Tuning a nanobody against an actinomycete ester cyclase

The starting design is a 123-residue nanobody that lays its CDR3 loop against an ester cyclase from Actinomycetes, with CDR1, CDR2 and part of the framework supporting it alongside. All structures here, and every gain, loss or lack of change, are computed rather than measured.

Target: MKQPNGVAQIGEFRRAVPDYDVVHEDFVVGEDRVAVRNTVSGTHQGAFLGFEPTGRRITMRTLDIHQVRDGRIVATWHLEDYGGLLAQLSAPAGAAVPGAWA

Starting nanobody: QVQLQESGGGLVQAGSSLRLACAATGSGFSIILAGWYRQAPGKQRGMVAIILSSGRPYYADSVKGRFTISRDNAKNTVYLQMNSLKPEDTATYYCHALARYRDEYGIYEDFYWGQGTQVTVSS

Structure prediction before any mutation:
């Protein structure tokens, strides 16, 4: 059984942000596809990408477009905003949170 | 699965240049994010440079203006051009990449490390 809406095997991220959660912000349904806009969030509790844990809340924006045929997903376009995440990890404490949805 | 292999390290004099390459091999994957990290004796592994799939780079302050990260998506290879090398750049340099692949159960992403390549800069 495929895990719903999940990206599997990001072990380093899960270890660094063990309380991560995903919010599906938006769904757009077309004739043969579904687009999903997501926010992944959690607490930066472990070393990640060369950044020592900051204890800060972090977010990462993601987008998916799934093409569906005969009730099955036949293609997925997935985008993760690692640029926004890196800006958060490198920002001084109290700085504005980069990567918020507009 | 994906394997990362670094090359291009060596022993050079201060002021010299080196170009590191990290070749990613496997089937059915793309590189989402990649970077170079280094570890000198007695120090923790630290970020040197990261490059996103868009080509946008991030650099540690200690290498800005001297090092350039780039990628060739057709070859699944990430490069680090190291100019004006200093003795403090001496370290083992590691490639680190987030790879995405698809199987019948969905999309999978995970991080992979290379085995490292030694860079030694003598004065």
């Amino acid at each position: 059984m495929k895990q719903p809406n999940g990206v599997a095997q990001i072990g380093e991220f899960r270890r660094a942000v063990p309380d991560y959660d995903v919010v599906h912000e938006d769904f757009v349904v077309g004739e043969d596809r579904v687009a999903v806009r997501n926010t992944v969030s959690g607490t930066h509790q472990g070393a990640f990408l060369g950044f020592e844990p900051t204890g800060r809340r972090i977010t990462m924006r993601t987008l998916d477009i799934h093409q569906v045929r005969d009730g099955r997903i036949v293609a997925t376009w997935h985008l993760e905003d690692y640029g926004g995440l890196l800006a958060q990890l490198s920002a001084p404490a109290g700085a504005a949170v980069p990567g918020a949805w507009a | 699965q994906v394997q990362l292999q670094e090359s291009g390290g060596g022993l050079v004099q201060a002021g010299s240049s080196l170009r590191l390459a990290c070749a990613a091999t496997g089937s059915g994957f793309s590189i989402i994010l990649a970077g170079w990290y280094r570890q000198a004796p007695g120090k923790q592994r630290g970020m040197v440079a990261i490059i996103l799939s868009s080509g946008r780079p991030y650099y540690a302050d200690s290498v800005k203006g001297r090092f350039t990260i780039s990628r060739d998506n057709a070859k699944n290879t990430v490069y680090l051009q190291m100019n004006s090398l200093k003795p403090e750049d001496t370290a083992t340099y590691y490639c680190h990449a987030l790879a995405r692949y698809r199987d019948e159960y969905g999309i999978y992403e995970d991080f992979y490390w290379g085995q490292g390549t030694q860079v030694t800069v003598s004065s």

Residues are numbered sequentially along each chain, without an antibody numbering scheme. In CDR3, R100 forms a salt bridge with target E80, I107 rests on target T76, and F111 nestles against target E12, F48 and L49. From CDR1, I32 and L33 meet target Y82, while I50, L52 and Y58 of CDR2 gather around target L86. Each candidate is made from the best design so far, called the template, and is compared with it.

The first candidate has R to N at position 102 and G to R at position 106, and checked in silico, it looks like a large downgrade. In the template, these CDR3 residues do little directly: R102 grazes target T76 and G106 has no lasting contact. The candidate cannot be placed reliably on the target. Glycine allows backbone turns that other residues resist, so loop shape may be the problem, but neither mutation is tested alone.

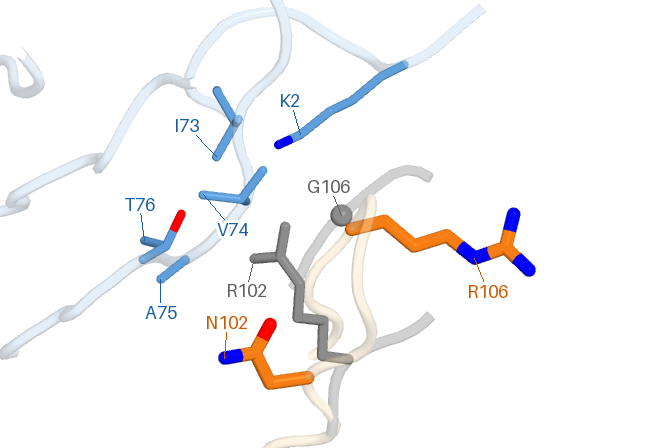
The mutations R to N at position 102 and G to R at position 106 are overlaid on the template's pose near target K2, I73 and T76, with old side chains gray, new ones orange and target residues blue. These views use one predicted model apiece and draw its polar contacts as dashes; only those that persist from model to model count as bonds in the text.

Here is the prediction for I to F at position 107: binding is sharply up. The isoleucine in CDR3 lies only against target T76, whereas the phenylalanine also reaches target G6 and H78. A broad, flat ring probably covers this strand surface better than a short branched chain. Binder E109 also gains contact with target G6, while I32 loses target Y82. This candidate becomes the template.

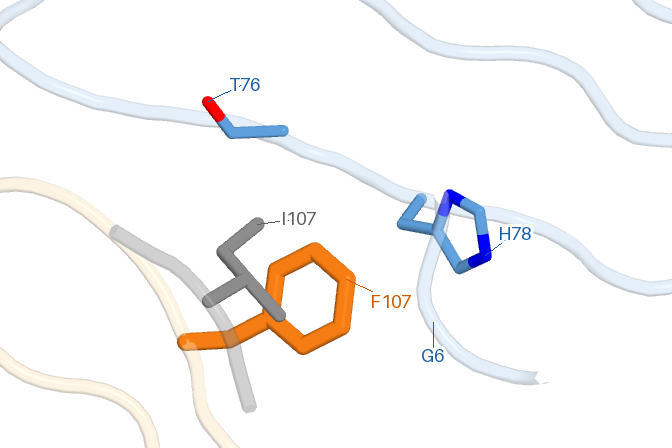
The mutation I to F at position 107 is shown with target G6, T76 and H78.

In this model, R to Q at position 100 with D to Y at position 110 appears to leave the nanobody no better or worse at binding. Glutamine keeps the hydrogen bond to the backbone of target H78, but gives up the packing on that residue and the salt bridge to target E80. Where D110 only brushed target I10, tyrosine spreads over target G6, V7 and A8. The pose shifts, and binder H96 loses its hydrogen bond to target E12. A gain at one position may be cancelling a loss at the other, and the template stays.

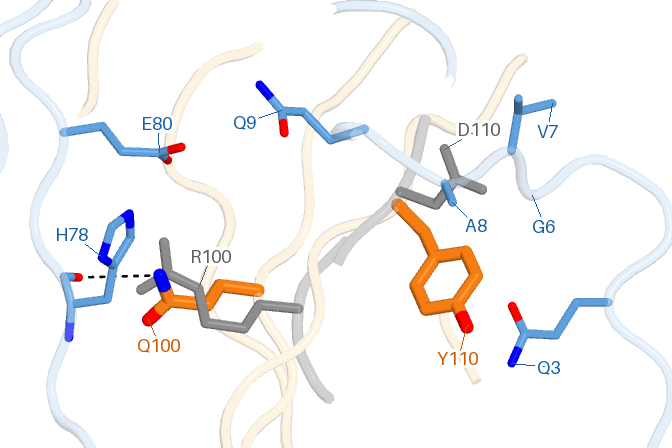
The mutations D to Y at position 110 and R to Q at position 100 are shown with target G6, V7, A8, H78 and E80.

With R to K at position 100, the interaction is predicted to be severely undermined. Lysine keeps the positive charge and the hydrogen bond to the backbone of target H78, yet it neither packs on H78 nor pairs with target E80. Arginine's longer reach and flat guanidinium group seem to let it serve both residues at once. This also supports the idea that tyrosine was compensating in the previous candidate.

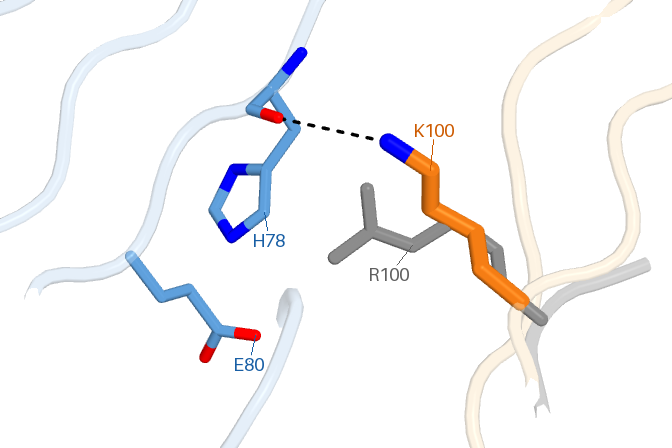
The mutation R to K at position 100 is shown with target H78 and E80.

The next candidate combines R to Q at position 100, Y to F at position 105, F to Y at position 107 and F to Y at position 111. Its computed binding looks like a major downgrade, and no dependable pose emerges. It removes the arginine that pairs with target E80 and adds hydroxyls to the rings lying on target H78 and L49, while Y105 had little contact to lose. The blame cannot be divided.

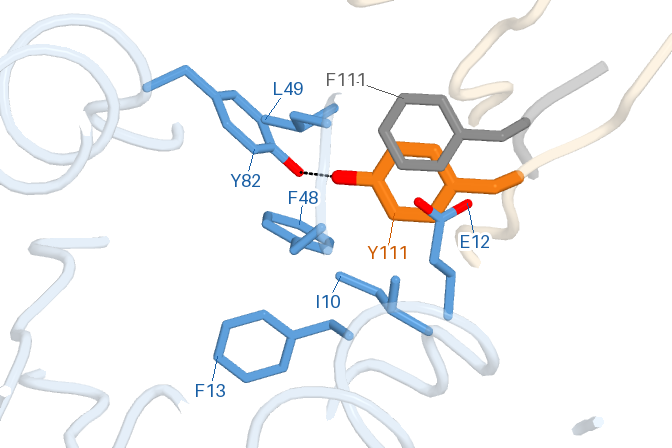
The mutation F to Y at position 111 is shown with target I10, E12, F48 and L49.

For Y to F at position 58 with D to N at position 110, the computed call is that binding is flat. Phenylalanine in CDR2 loses the hydrogen bond to the backbone of target G83 but still lies against target L86, which suggests that the hydroxyl is dispensable. Asparagine skims target I10 just as aspartate did. Neither mutation is kept.

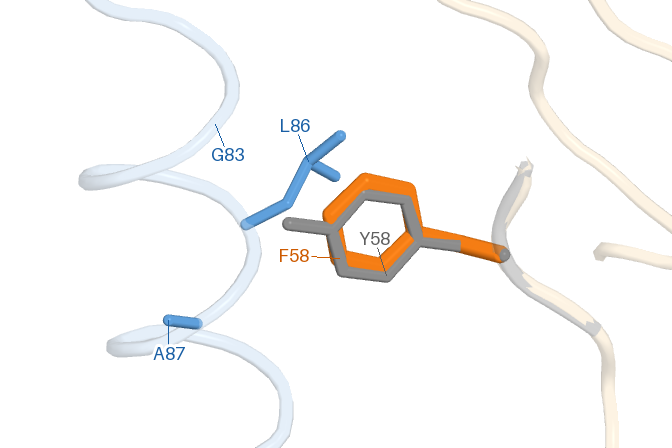
The mutation Y to F at position 58 is shown with target G83, L86 and A87.

In the model, E to I at position 109 with D to V at position 110 appears to leave the nanobody much worse at binding. Template E109 sits near the like charge of target E80, but it also touches target G6 and I10 and hydrogen-bonds to the backbone of target V7. D110 makes little contact. The candidate has no trustworthy pose, perhaps because adjacent beta-branched, nonpolar residues stiffen the loop and supply no side-chain hydrogen bonds.

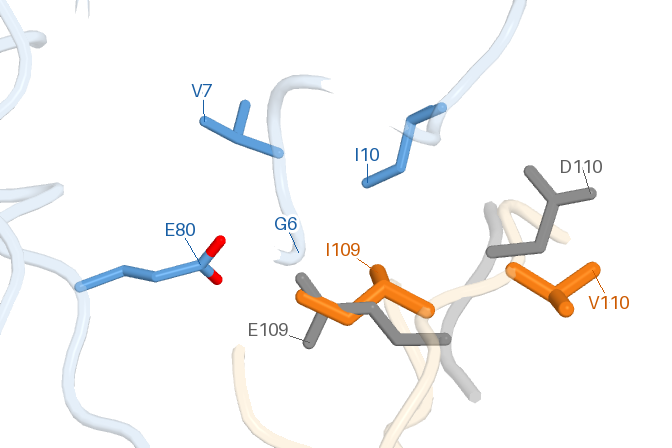
The mutations E to I at position 109 and D to V at position 110 are overlaid on the template's pose near target G6, V7, I10 and E80.

After Y to E at position 105, the modelled interaction is essentially undisturbed. Tyrosine only grazes target I73 and T76, and glutamate only grazes target K2. This CDR3 position seems peripheral enough to accept very different chemistry. The template is unchanged.

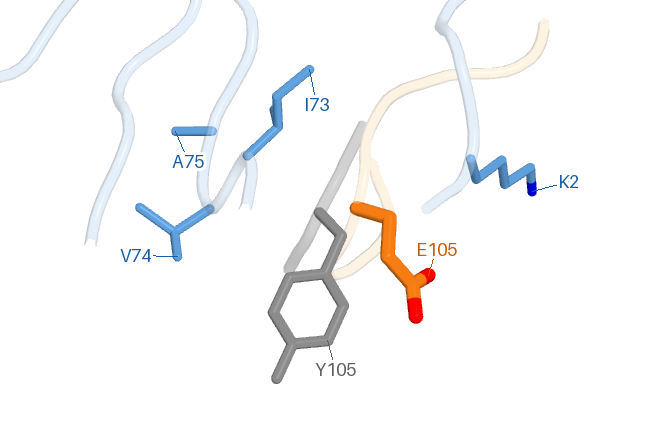
The mutation Y to E at position 105 is shown with target K2, I73, V74 and A75.

Checked in silico, Y to I at position 58 looks like a downgrade. Isoleucine still touches target L86 and loses the hydrogen bond to the backbone of target G83. Phenylalanine lost that same bond without evident cost, so the likelier cause is the missing aromatic face against this target helix.

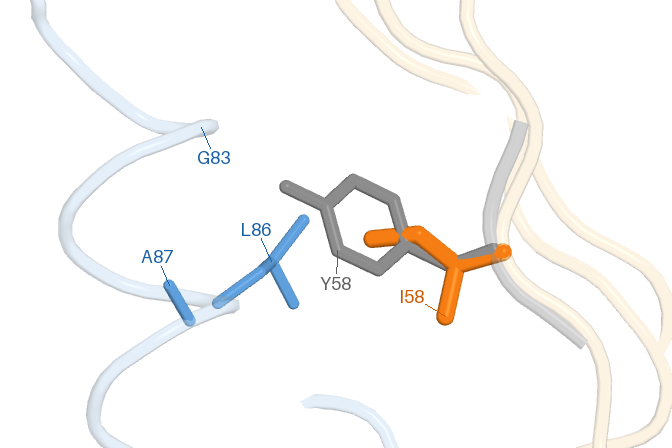
The mutation Y to I at position 58 is shown with target G83, L86 and A87.

Here is the prediction for L to T at position 52, Y to F at position 101, Y to E at position 105 and D to Y at position 110: binding is up. Tyrosine at 110 replaces a glancing contact with coverage of target Q3, G6, V7 and A8. F101 also settles on target Q3, where Y101 had no stable partner in the template. T52 loosens the contact with target L86, and E105 stays peripheral. The pose shifts, bringing binder L33 onto target L49 and L98 onto target Q9, while H96 lets go of target E12. Aromatic packing on the target's N-terminal stretch plausibly helps, though no mutation can take sole credit. All four enter the template.

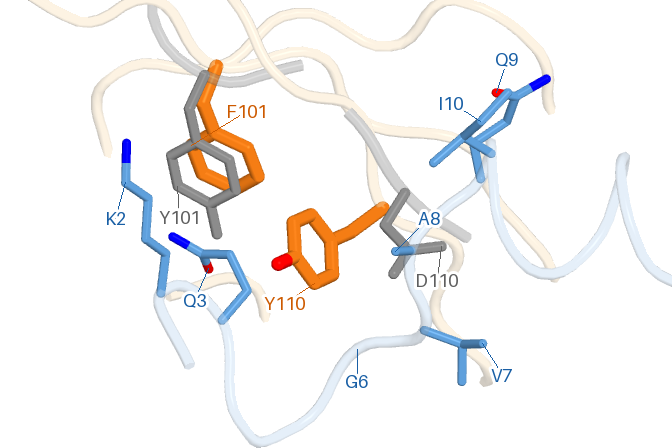
The mutations D to Y at position 110 and Y to F at position 101 are shown with target Q3, G6, V7 and A8.

In this model, I to V at position 32 appears to make little difference to binding. Both side chains reach from CDR1 to target Y82, so isoleucine's extra carbon seems to add little. The template keeps I32.

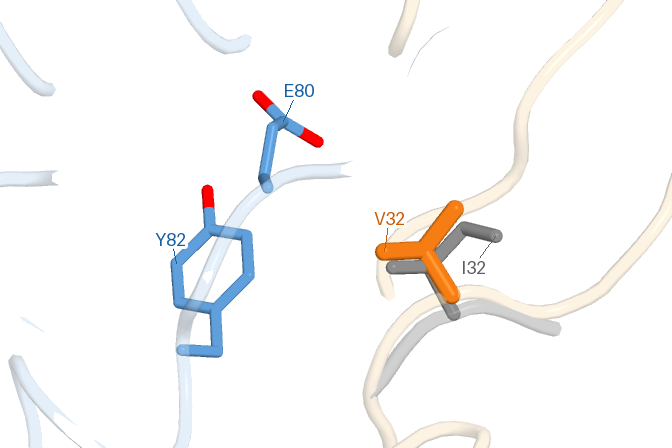
The mutation I to V at position 32 is shown with target E80 and Y82.

With Y to F at position 58, F to T at position 101, R to F at position 102 and F to Y at position 111, the interaction is predicted to weaken. T101 no longer holds target Q3, and binder Y108 loses its packing there too. F102 cannot make arginine's hydrogen bond to the backbone of target T76, and Y111 loses contact with target F48. F58 trades its hydrogen bond for contact with target A87. The CDR3 losses could add up to this result, but none is isolated.

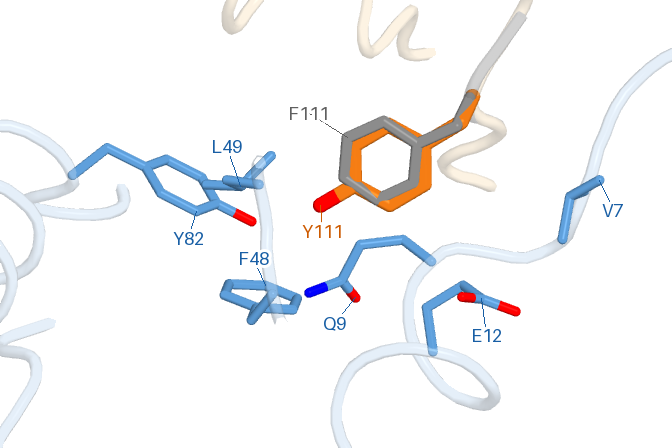
The mutation F to Y at position 111 is shown with target V7, Q9, E12, F48 and L49.

Checked computationally, Y to F at position 58 with E to Q at position 109 looks like an upgrade. Glutamate at 109 sits close to the equally negative target E80. Glutamine removes that repulsion and hydrogen-bonds to target E80 and Q9, while keeping the backbone pairing with Q9. F58 again gives up the bond to target G83 and adds packing on target A87. The charge change is an attractive explanation, although it is never tested alone. Both mutations join the template.

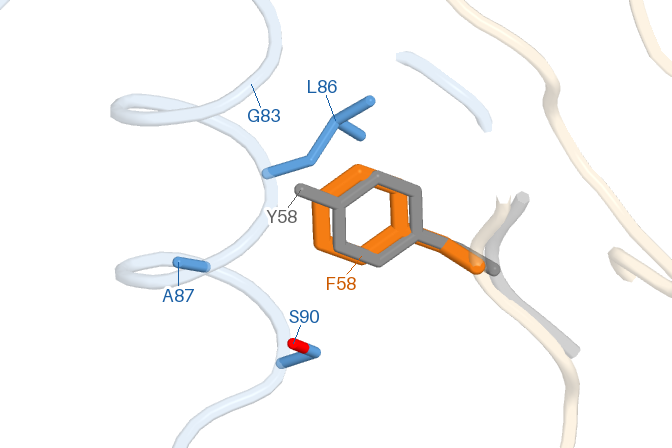
The mutation Y to F at position 58 is shown with target G83, L86, A87 and S90.

The prediction for L to F at position 33 is that binding is sharply down. Phenylalanine meets the same target residues as leucine, L49 and Y82, so the local contacts do not explain the drop. Farther away, binder Q1 loses its hydrogen bond to target N5, and Y108 loses target Q3. The larger ring may nudge the whole nanobody out of its fit.

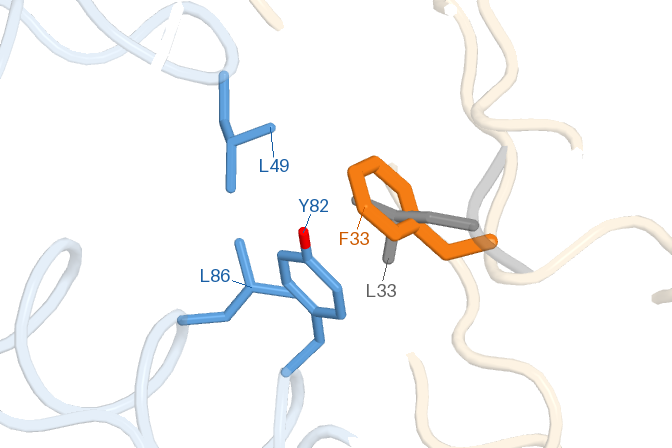
The mutation L to F at position 33 is shown with target L49, Y82 and L86.

In this model, F to D at position 111 appears to leave the nanobody far worse at binding. The backbone pairing with target V7 and the contact with target Q9 survive, but the packing on target E12, F48 and L49 disappears, and binder Q1 and Y108 again lose contacts. A short acid is probably a poor match for a partly hydrophobic site with a glutamate beside it.

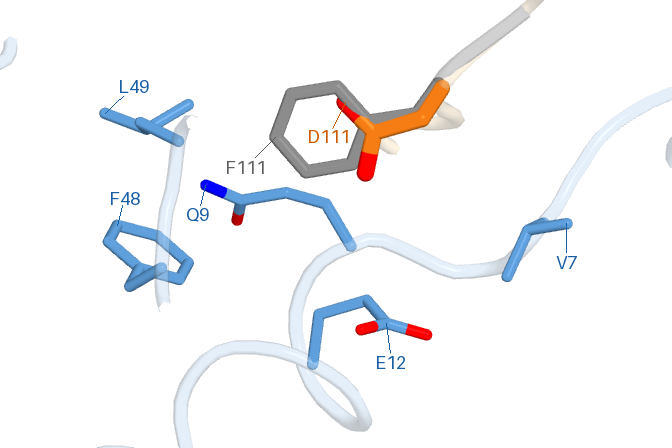
The mutation F to D at position 111 is shown with target V7, Q9, E12, F48 and L49.

Owing to F to Q at position 101 and F to R at position 107, the modelled interaction is heavily undermined. Q101 loses the contact with target Q3. R107 still lies on target T76 and H78, but a flexible, charged chain may fit there less well than a ring. Elsewhere in the loop, R102 loses its hydrogen bond to target T76 and D103 its salt bridge to target K2. Either mutation could be responsible.

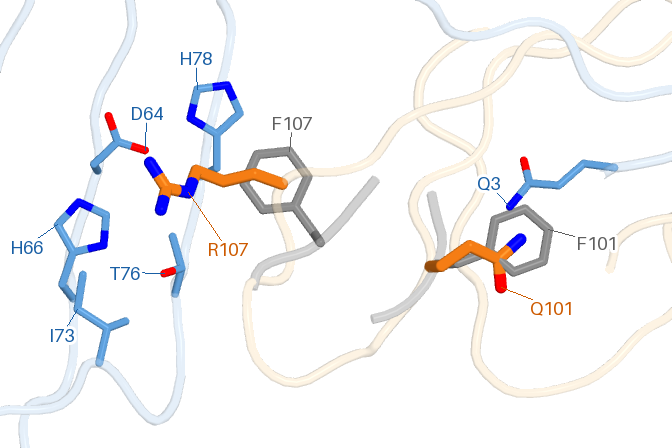
The mutations F to R at position 107 and F to Q at position 101 are shown with target Q3, T76 and H78.

Another candidate carries R to Y at position 102, F to S at position 107, Y to L at position 110 and F to Y at position 111, and in silico it looks like a steep downgrade. Y102 swaps the hydrogen bond to target T76 for packing on target W77. S107 makes hydrogen bonds to the backbone of target T76 and H78 in place of ring packing, and binder R100 loses its hold on H78. L110 keeps tyrosine's partners, while Y111 again misses target F48. The new hydrogen bonds apparently do not repay the combined losses.

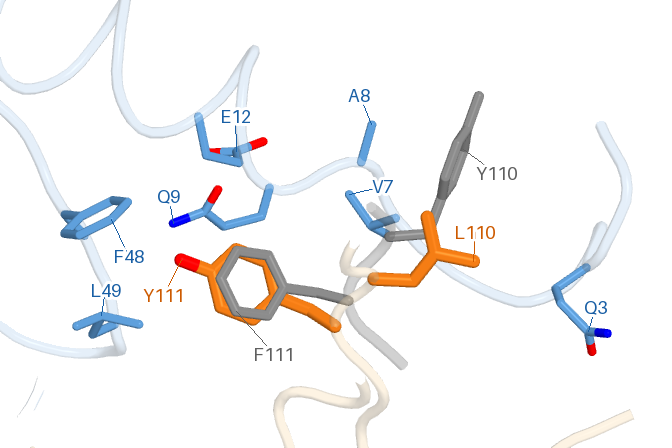
The mutations F to Y at position 111 and Y to L at position 110 are shown with target Q3, V7, A8, E12, F48 and L49.

Here is the computed call for I to F at position 50: binding is far down. Phenylalanine in CDR2 keeps the contact with target L86 and adds target L49, while framework Y37 gains contacts with target G50. These gains do not account for the result. Crowding is one possibility, and a longer set of contacts need not mean a better fit.

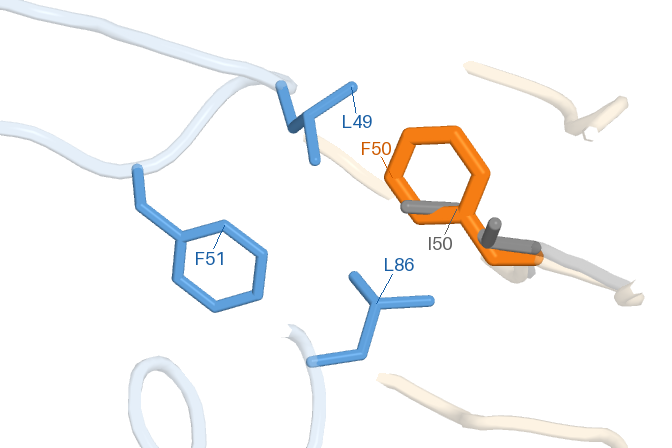
The mutation I to F at position 50 is shown with target L49, F51 and L86.

The best design overall is the template that gained F58 and Q109, and it is predicted to bind far better than the start, with a confidently modelled interface. It also carries T52, F101, E105, F107 and Y110.

Final nanobody: QVQLQESGGGLVQAGSSLRLACAATGSGFSIILAGWYRQAPGKQRGMVAIITSSGRPFYADSVKGRFTISRDNAKNTVYLQMNSLKPEDTATYYCHALARFRDEEGFYQYFYWGQGTQVTVSS

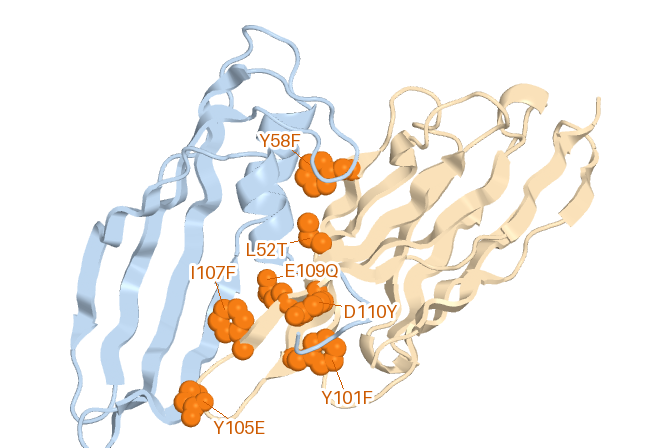
The final complex is shown with the target pale blue, the nanobody pale orange and the side chains that differ from the start as orange spheres.

Against this target, the predictions favor an interface led by CDR3. Its best-supported features are arginine at binder position 100 for target H78 and E80, phenylalanine at 107 over target T76 and H78, and phenylalanine at 111 against target F48 and L49. With less certainty, since they arrive in combinations, the predictions favor aromatic rings at 101 and 110 along the target's N-terminal stretch and a neutral amide at 109 beside target E80. Outside CDR3, they favor an aromatic ring at 58 against target L86 and aliphatic side chains at 33 and 50. Position 32 accepts valine, and 105 accepts glutamate.

The predictions disfavor lysine at 100, aspartate at 111, isoleucine at 58 and phenylalanine at 33 or 50. Replacing R102 or putting tyrosine at 111 also calls for caution, since both appear only in combinations predicted to bind worse.